Mutations in a minibinder against a gut metagenome iron-sulfur flavoprotein

The target is an iron-sulfur flavoprotein from the human gut metagenome, and its sequence here may cover only one domain. The site comprises largely hydrophobic strands together with the helices and loops around them. The binder is a 73-residue miniprotein with three strands and a helix. All structures and all verdicts on binding come from computation, and none from experiment.

Target sequence: MKILILFGSPKTNGSTAKLTGAFMKGIRKSDDVEIVHLFSLQPTPCNACGYCKAANGCSKKDLEKFMAKLEDADAVIVATPVYNLSFPAPMKALFDRFQRYYEAHFRRKIAQPITKHKKALLLVTAGDDEDDGYNIIEKAG

Starting binder sequence: MEELETVKLGEDFELEIPKSEIKILIVDINLDGYDPEKPEEIKIENRIFKGDEEIAEIIIKQFLKYFLKIPLN

In silico complex, binder last:
């Protein structure tokens, strides 16, 4: 199974990192796992240019490799803290770039813009500050 | 030191989570056959939660809205 982890914490040793580590320990050796650190990736936000309303893909090319990995994954793991009932800014910026798939389906009438069947797992740590990921940096990544 | 408990998410995943106090939301979503025109039919197969249930529901709705571009009306 190809597993893509979207790691949304700015910290590498906080509660989100601990939960992600626990998840990774349960993965089979035969699984192919990749972690994308969103604060390192720093997705450029969608600027509403309208390109995806008329053509496949996005006018911005910074995420082409990432989107290929996303489309090829069997499972997508969203591992993130939540700040003020919201996802961290890089995560939100990435989600906004998924507009290309929305426009493909709803405007350009492509039935399945992403054809590979997927599972999604949401791993969230809430904004309790015990030893959570608000200010803790993960070493891996 | 936190004690750990083992949690299974369907047949595919198993993880160890703290038994206490850290607020955790784990949601297992099946995207097989996902239809963006029928977002209410998306299948949540497992939900594990340690924390405020009203907050968990808000976060799940935001995730579905933003990640899947599902209009949640």
């Amino acid at each position: 199974m190809k597993i893509l982890i979207l790691f949304g914490s700015p910290k590498t040793n906080g509660s989100t990192a601990k939960l992600t580590g626990a998840f990774m320990k349960g993965i089979r050796k035969s699984d192919d796992v990749e972690i994308v650190h969103l604060f390192s990736l720093q997705p450029t936000p969608c600027n509403a240019c309208g390109y995806c309303k008329a053509a496949n893909g996005c006018s911005k090319k910074d995420l082409e490799k990432f989107m290929a990995k996303l489309e090829d994954a069997d499972a997508v793991i969203v591992a993130t803290p939540v700040y003020n009932l919201s996802f961290p800014a890089p995560m939100k910026a990435l989600f906004d770039r998924f507009q290309r798939y929305y426009e493909a389906h709803f405007r350009r009438k492509i039935a399945q813009p992403i054809t590979k069947h997927k599972k999604a797992l949401l791993l969230v740590t809430a904004g309790d500050d015990e030893d959570d990921g608000y200010n803790i940096i993960e070493k891996a990544g | 030191m936190e004690e750990l408990e083992t949690v299974k998410l369907g047949e595919d995943f198993e993880l160890e989570i703290p038994k206490s106090e850290i607020k955790i939301l784990i949601v297992d979503i099946n995207l097989d056959g996902y239809d963006p025109e029928k977002p209410e039919e998306i299948k949540i197969e497992n939900r594990i939660f340690k924390g405020d249930e009203e907050i968990a529901e808000i976060i799940i709705k935001q995730f579905l809205k933003y990640f899947l571009k599902i209009p949640l009306n």

Each round mutates the parent sequence, meaning the best design so far, and is compared with it.

Round 1 introduces E14F, and predicted binding is essentially unchanged. The glutamate, in the binder's second strand, only grazes target A22 and G26, and the phenylalanine only grazes G26. A larger hydrophobic group apparently finds little to bury here. The parent sequence is kept.

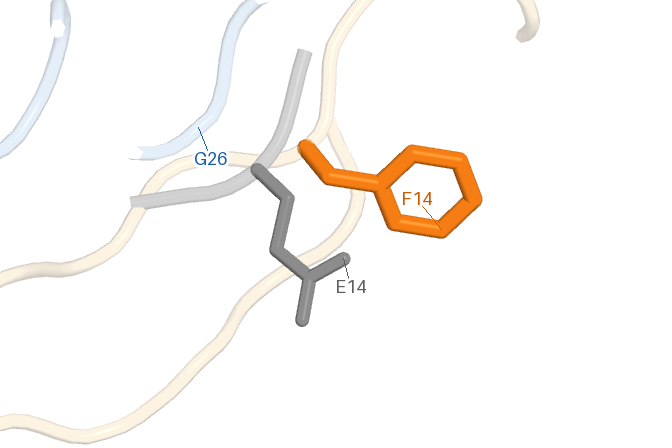
Binder mutation E14F beside target G26, with the old side chain in gray, the new one in orange and target residues in blue. Each close-up shows one of several predicted models, with close polar atoms joined by dashes; only those that persist from model to model count as bonds in the text.

In round 2, I26N gives a poorer predicted binder and is dropped. The isoleucine sits in the third strand, against target L123. With asparagine, the complex cannot be modelled reliably. A polar amide is probably a poor partner for leucine, and asparagine also favors strands less than isoleucine does.

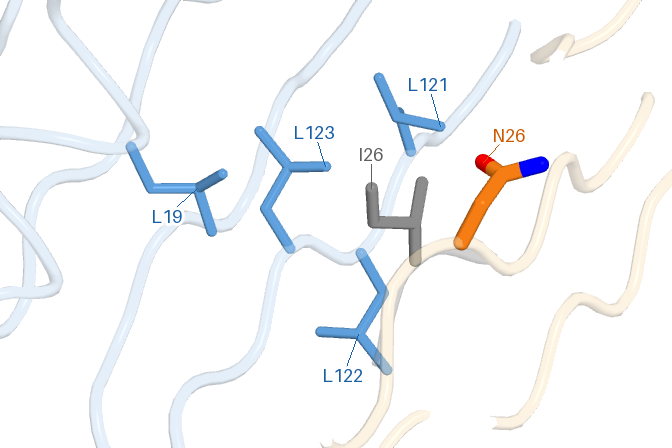
Binder mutation I26N with target L19, L121, L122 and L123.

Round 3 combines L9H and F63Y, and the variant is expected to be a much weaker binder. In the parent sequence, first-strand L9 rests against target L121, while F63 reaches from the helix into target V78, F87, F95 and L122. The variant has no dependable binding arrangement. Both mutations bring polar atoms to hydrophobic surfaces, so either could be responsible, and neither is kept.

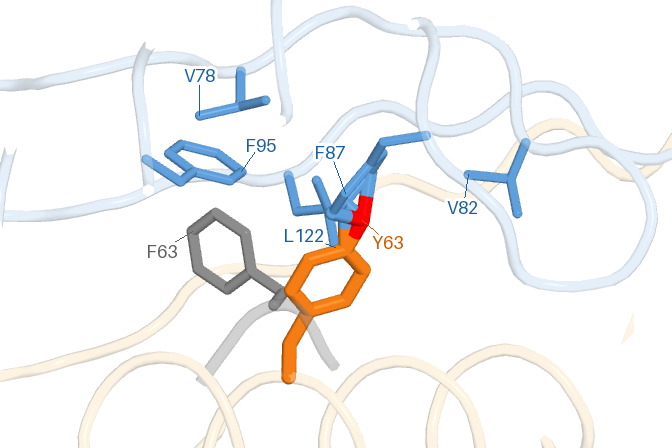
Binder mutation F63Y among target V78, V82, F87, F95 and L122.

Round 4 pairs E2R with I29W and yields a poorer predicted binder, which is discarded. Binder E2 lies in a loop without lasting target contact, whereas third-strand I29 lies against target A120 and shares a backbone hydrogen bond with it. The variant's placement is uncertain. Tryptophan may crowd the strand pairing, although its effect is not separated from that of the arginine.

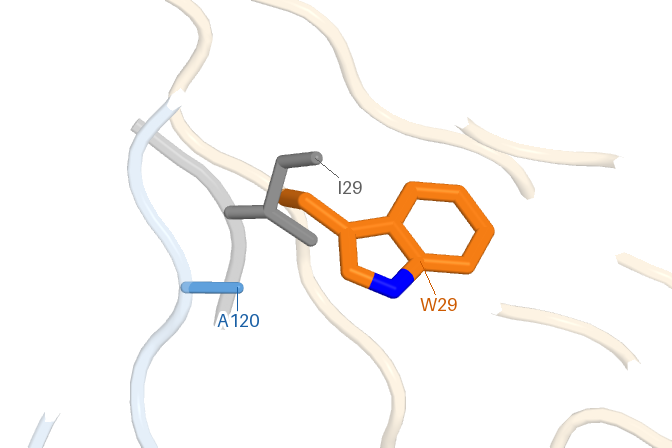
Binder mutation I29W next to target A120.

With G51M, in round 5, the design is expected to be a stronger binder and becomes the parent sequence. Neither glycine nor methionine at this loop position touches the target consistently, so the contacts do not explain the gain.

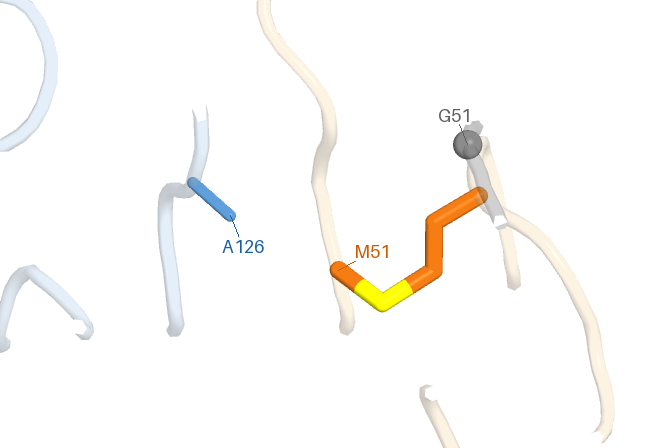
Binder mutation G51M, shown with target A126.

Round 6 tests I24D and P36K, which together make a poorer predicted binder. Third-strand I24 brushes target L19 and V124, while the aspartate meets T125 and hydrogen-bonds to the backbone of A126. Next to it, binder K23 loses its own backbone bond to A126, suggesting that the new bond comes at the expense of strand pairing. Lysine at loop position 36 keeps the proline's contacts with target H105 and F106. Neither mutation is adopted.

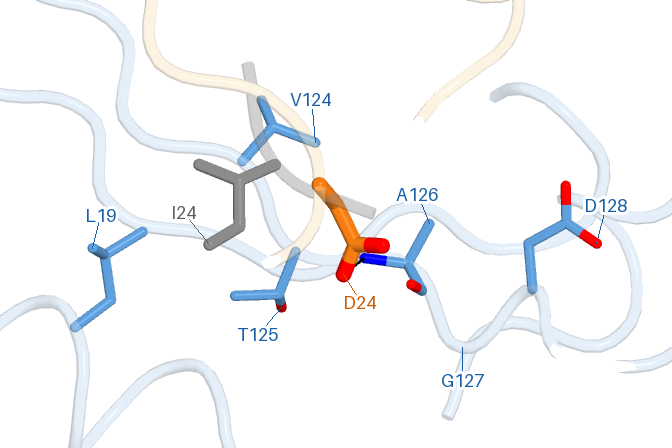
Binder mutation I24D with target L19, V124, T125 and A126.

In round 7, P18V and K69A leave predicted binding about level, and the parent sequence stays. Second-strand position 18 remains clear of the target. The helix lysine lies along target F98 and Y102, which alanine hardly reaches. Binder L31 and D32 lose hydrogen bonds to the target while D12 and F13 gain contacts, so losses and gains may offset each other.

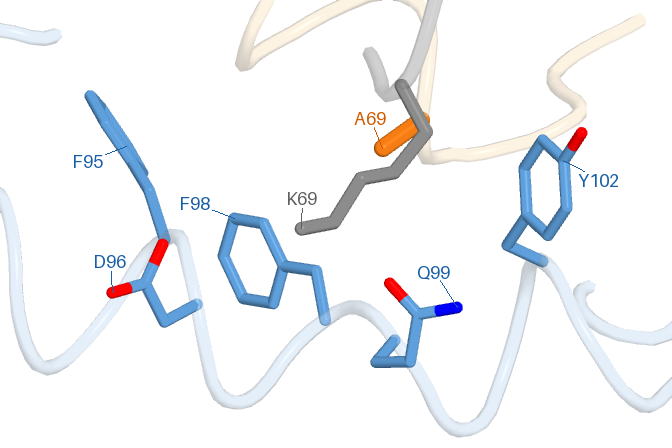
Binder mutation K69A with target F95, D96, F98, Q99 and Y102.

Round 8 makes L9I, with no appreciable change in predicted binding. Isoleucine meets target L121 just as leucine does, consistent with their similar size and hydrophobicity. The parent sequence retains leucine.

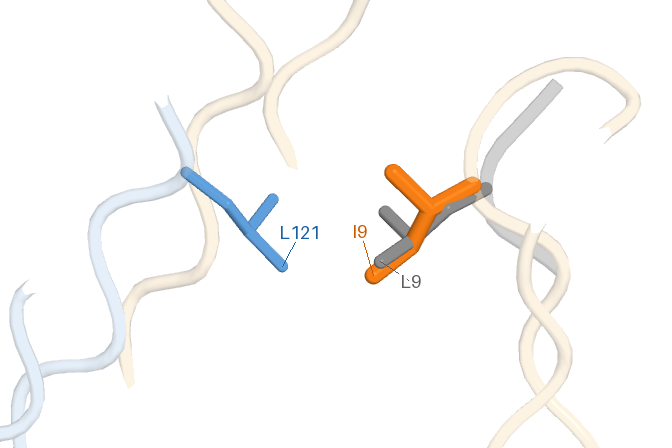
Binder mutation L9I against target L121.

Round 9 brings I22E and I55V, and the result is a better predicted binder. Loop residue 22 gives up its contact with target S15, while valine in the helix preserves the contact with target L85. Elsewhere, binder D12 and F13 engage target M1, and L31 loses its backbone bond to target K118. Glutamate may suit an exposed loop better than isoleucine, but neither mutation can be credited alone. Both enter the parent sequence.

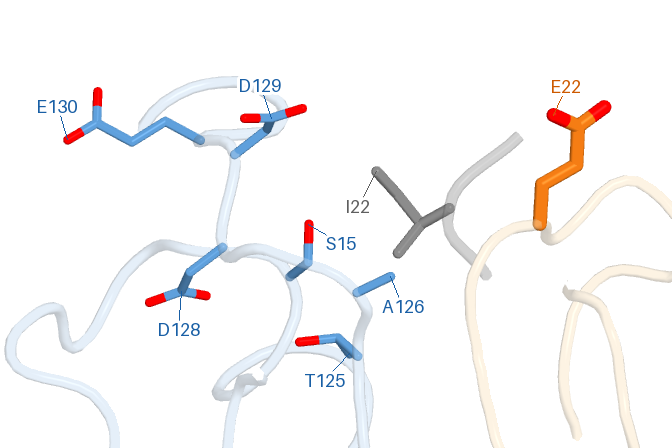
Binder mutation I22E with target S15, T125, A126, D128, D129 and E130.

The round 10 variant, carrying E37Y and Y66E, is expected to be a weaker binder and is set aside. Tyrosine at loop position 37 touches target H105 and F106 but lacks the glutamate's hydrogen bond to H105. In the helix, Y66 lies against target F87, K92 and F95, whereas glutamate offers only a salt bridge to K92. That charge pair may be poor compensation for the aromatic packing, though the lost hydrogen bond could also matter.

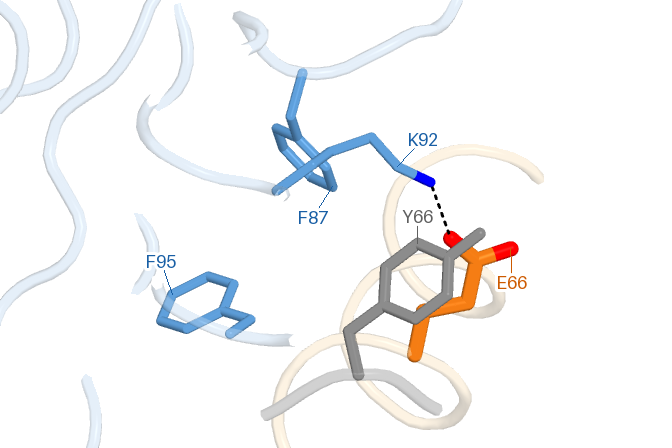
Binder mutation Y66E with target F87, K92 and F95.

I17L, in round 11, gives a comparable predicted binder and is not taken up. Both second-strand side chains skim target L19, and leucine also skims A22. Such light contact seems indifferent to where the side chain branches.

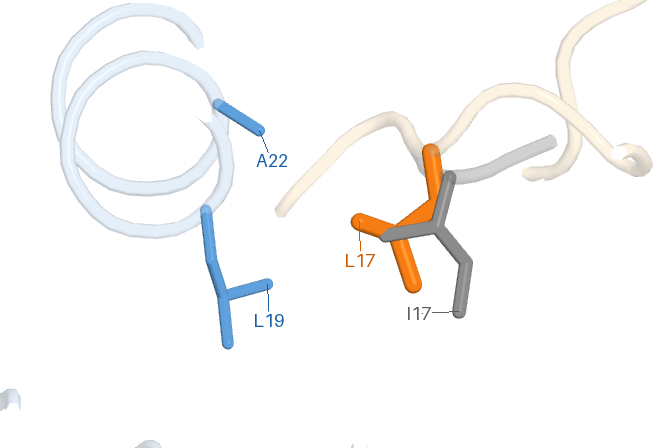
Binder mutation I17L near target L19 and A22.

Round 12 introduces K23N, which is expected to be a stronger binder and is carried forward. At the start of the third strand, asparagine retains the lysine's packing and backbone hydrogen bond with target A126. A long, charged side chain is evidently unnecessary for this pairing, but the unchanged contacts leave the improvement unexplained.

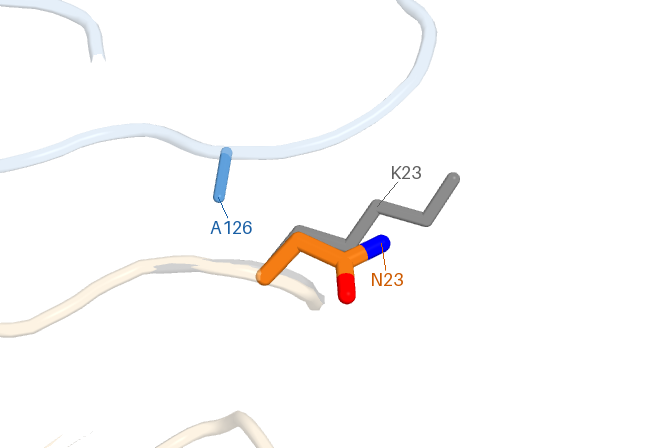
Binder mutation K23N beside target A126.

In round 13, L9Y with K69M produces a far poorer predicted binder, and both are dropped. Tyrosine fails to hold the leucine's contact with target L121. Methionine touches target F98 and Q99 but loses the lysine's salt bridge to D96, hydrogen bond to Q99 and contact with Y102. Since alanine at position 69 is tolerated in round 7, the tyrosine is the likelier cause, although the backgrounds differ.

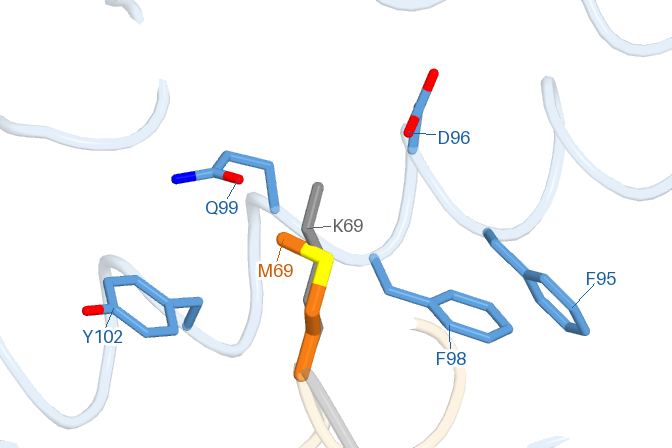
Binder mutation K69M with target F95, D96, F98, Q99 and Y102.

Round 14 combines L9I and E57Q, giving a better predicted binder that becomes the parent sequence. Position 9 still meets target L121, helix position 57 stays off the target, and binder F13 gains contact with target I77. The neutral result for L9I in round 8 hints that removing the charge at position 57 contributes, but E57Q is never tested alone.

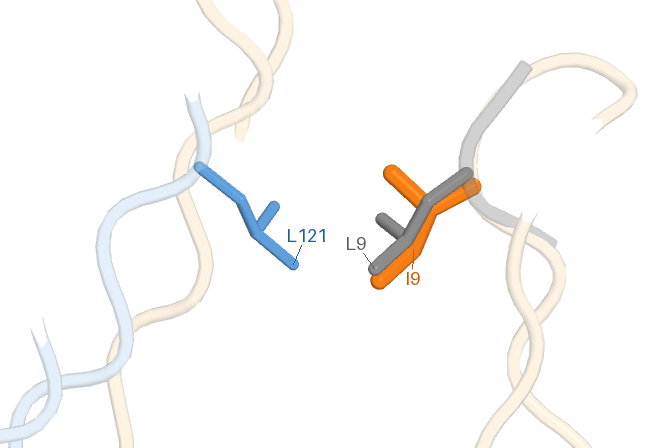
Binder mutation L9I in round 14, with target L121.

With F13L, in round 15, the design is expected to be a much weaker binder. The second-strand phenylalanine spans target M1, F23, A75 and I77. Leucine keeps F23 but otherwise shifts toward target G26 and I27, and neighboring binder D12 loses its salt bridge to target K119. The broad ring probably fills this hydrophobic patch and positions the adjacent residue in a way leucine cannot. Phenylalanine stays.

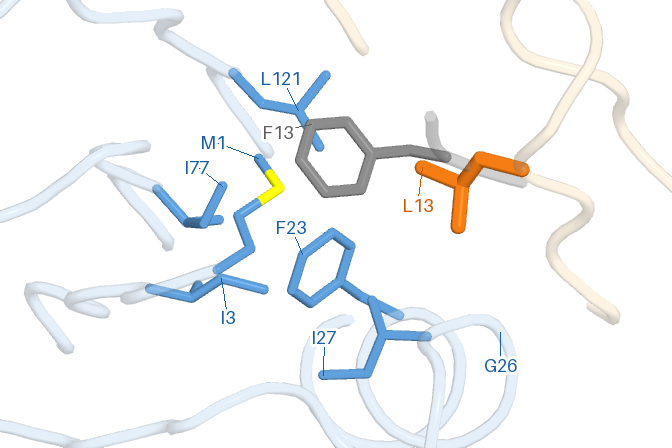
Binder mutation F13L among target M1, I3, F23, G26, I27, I77 and L121.

Round 16 tests I9F and L15F, and the pair makes a poorer predicted binder. The rings keep the old partners, target L121 for position 9 and target A22 and F23 for second-strand position 15. Farther away, binder I58 loses target L85 and binder I70 loses target F98, while other contacts form. The added bulk may shift how the binder sits. Neither mutation is retained.

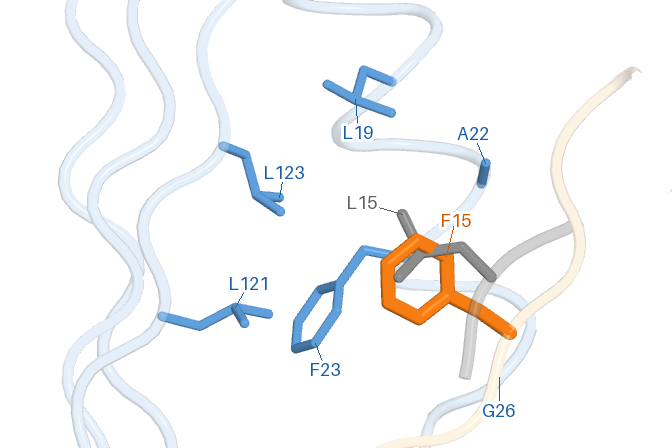
Binder mutation L15F with target L19, A22, F23, G26, L121 and L123.

In round 17, I24V and E37L result in a far poorer predicted binder, which is discarded. Valine still touches target L19. Leucine lies against target Y102 and F106 but cannot hydrogen-bond to H105, and binder Y66 loses contact with target F87 and F95. Both replacements of E37 forfeit that hydrogen bond and fare worse, which suggests it matters, though each comes with a second mutation.

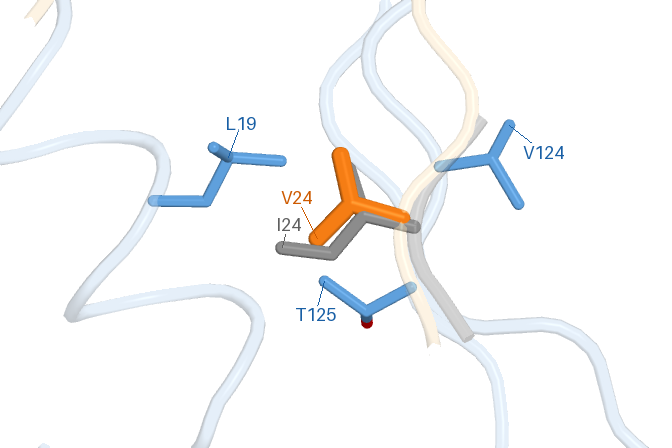
Binder mutation I24V with target L19, V124 and T125.

Round 18 makes D28S, and the variant is expected to be a weaker binder. Either side chain only brushes target A120 and L121, yet the flanking binder residues V27 and I29 lose their packing against target L122 and A120. The aspartate may help hold the third strand in place indirectly, and it is kept.

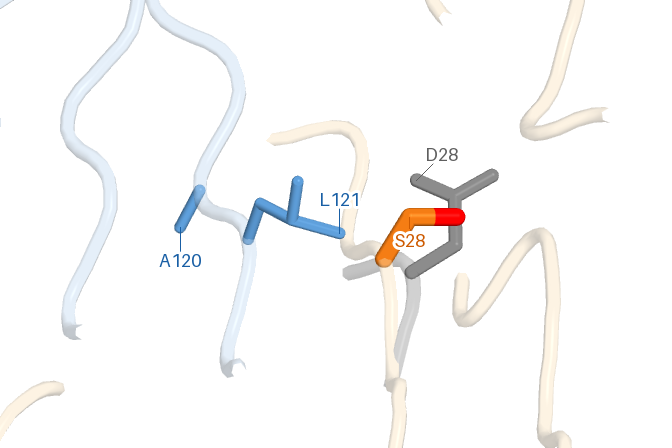
Binder mutation D28S near target A120 and L121.

L31F, in round 19, gives a poorer predicted binder and is not adopted. Leucine, in the loop after the third strand, lies against target K118, while phenylalanine contacts target A120 instead. The rigid ring may fit less well along the lysine's aliphatic stem.

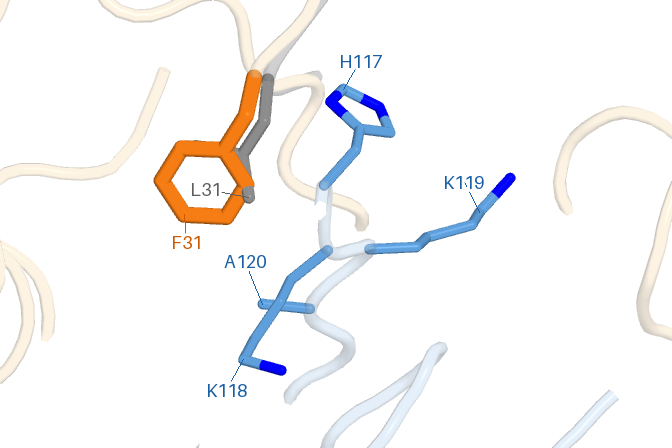
Binder mutation L31F with target H117, K118, K119 and A120.

The best design overall is the parent sequence established in round 14, carrying L9I, I22E, K23N, G51M, I55V and E57Q. It is a far better predicted binder than the starting design, and its interface is modelled with confidence.

Final binder sequence: MEELETVKIGEDFELEIPKSEENILIVDINLDGYDPEKPEEIKIENRIFKMDEEVAQIIIKQFLKYFLKIPLN

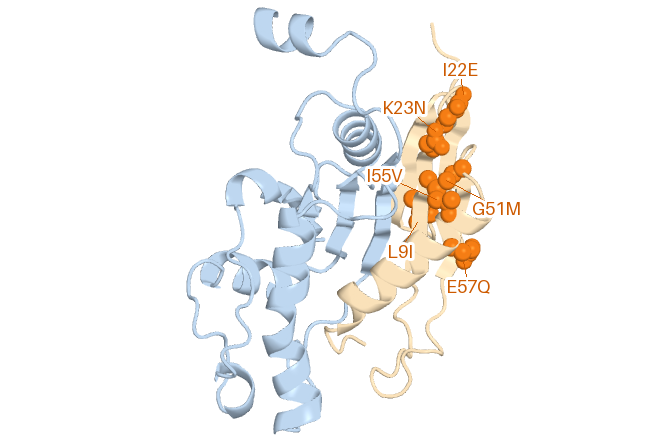
The final complex, with the target in pale blue, the binder in pale orange and side chains that differ from the start as orange spheres.

The predictions favor a binder that pairs a strand with the target, through backbone hydrogen bonds from binder N23, L25, V27 and I29 to target A126, V124, L122 and A120. Along and just beyond this strand, they favor hydrophobic I26 against target L123, aspartate at position 28 and leucine at position 31. They also favor phenylalanine at binder position 13, over target M1, F23, A75 and I77, and leucine or isoleucine at position 9, against target L121. On the helix, the best design keeps aromatic F63 and Y66 against target F87 and F95, and at the rim it keeps polar links from binder D12 to target K119 and from binder E37 to target H105, although none of these positions is tested alone.

The changes to avoid, on these predictions, are shrinking F13, making I26 polar, shortening D28 to serine and placing a ring at position 31. Paired mutations also argue, less firmly, against rings at binder positions 9, 15 and 29, polar groups added at 24 and 63, and the loss of Y66 or E37. The predicted gains come from mutations that leave the hydrophobic core and strand pairing largely intact, mostly at positions with little or no side-chain contact with the target.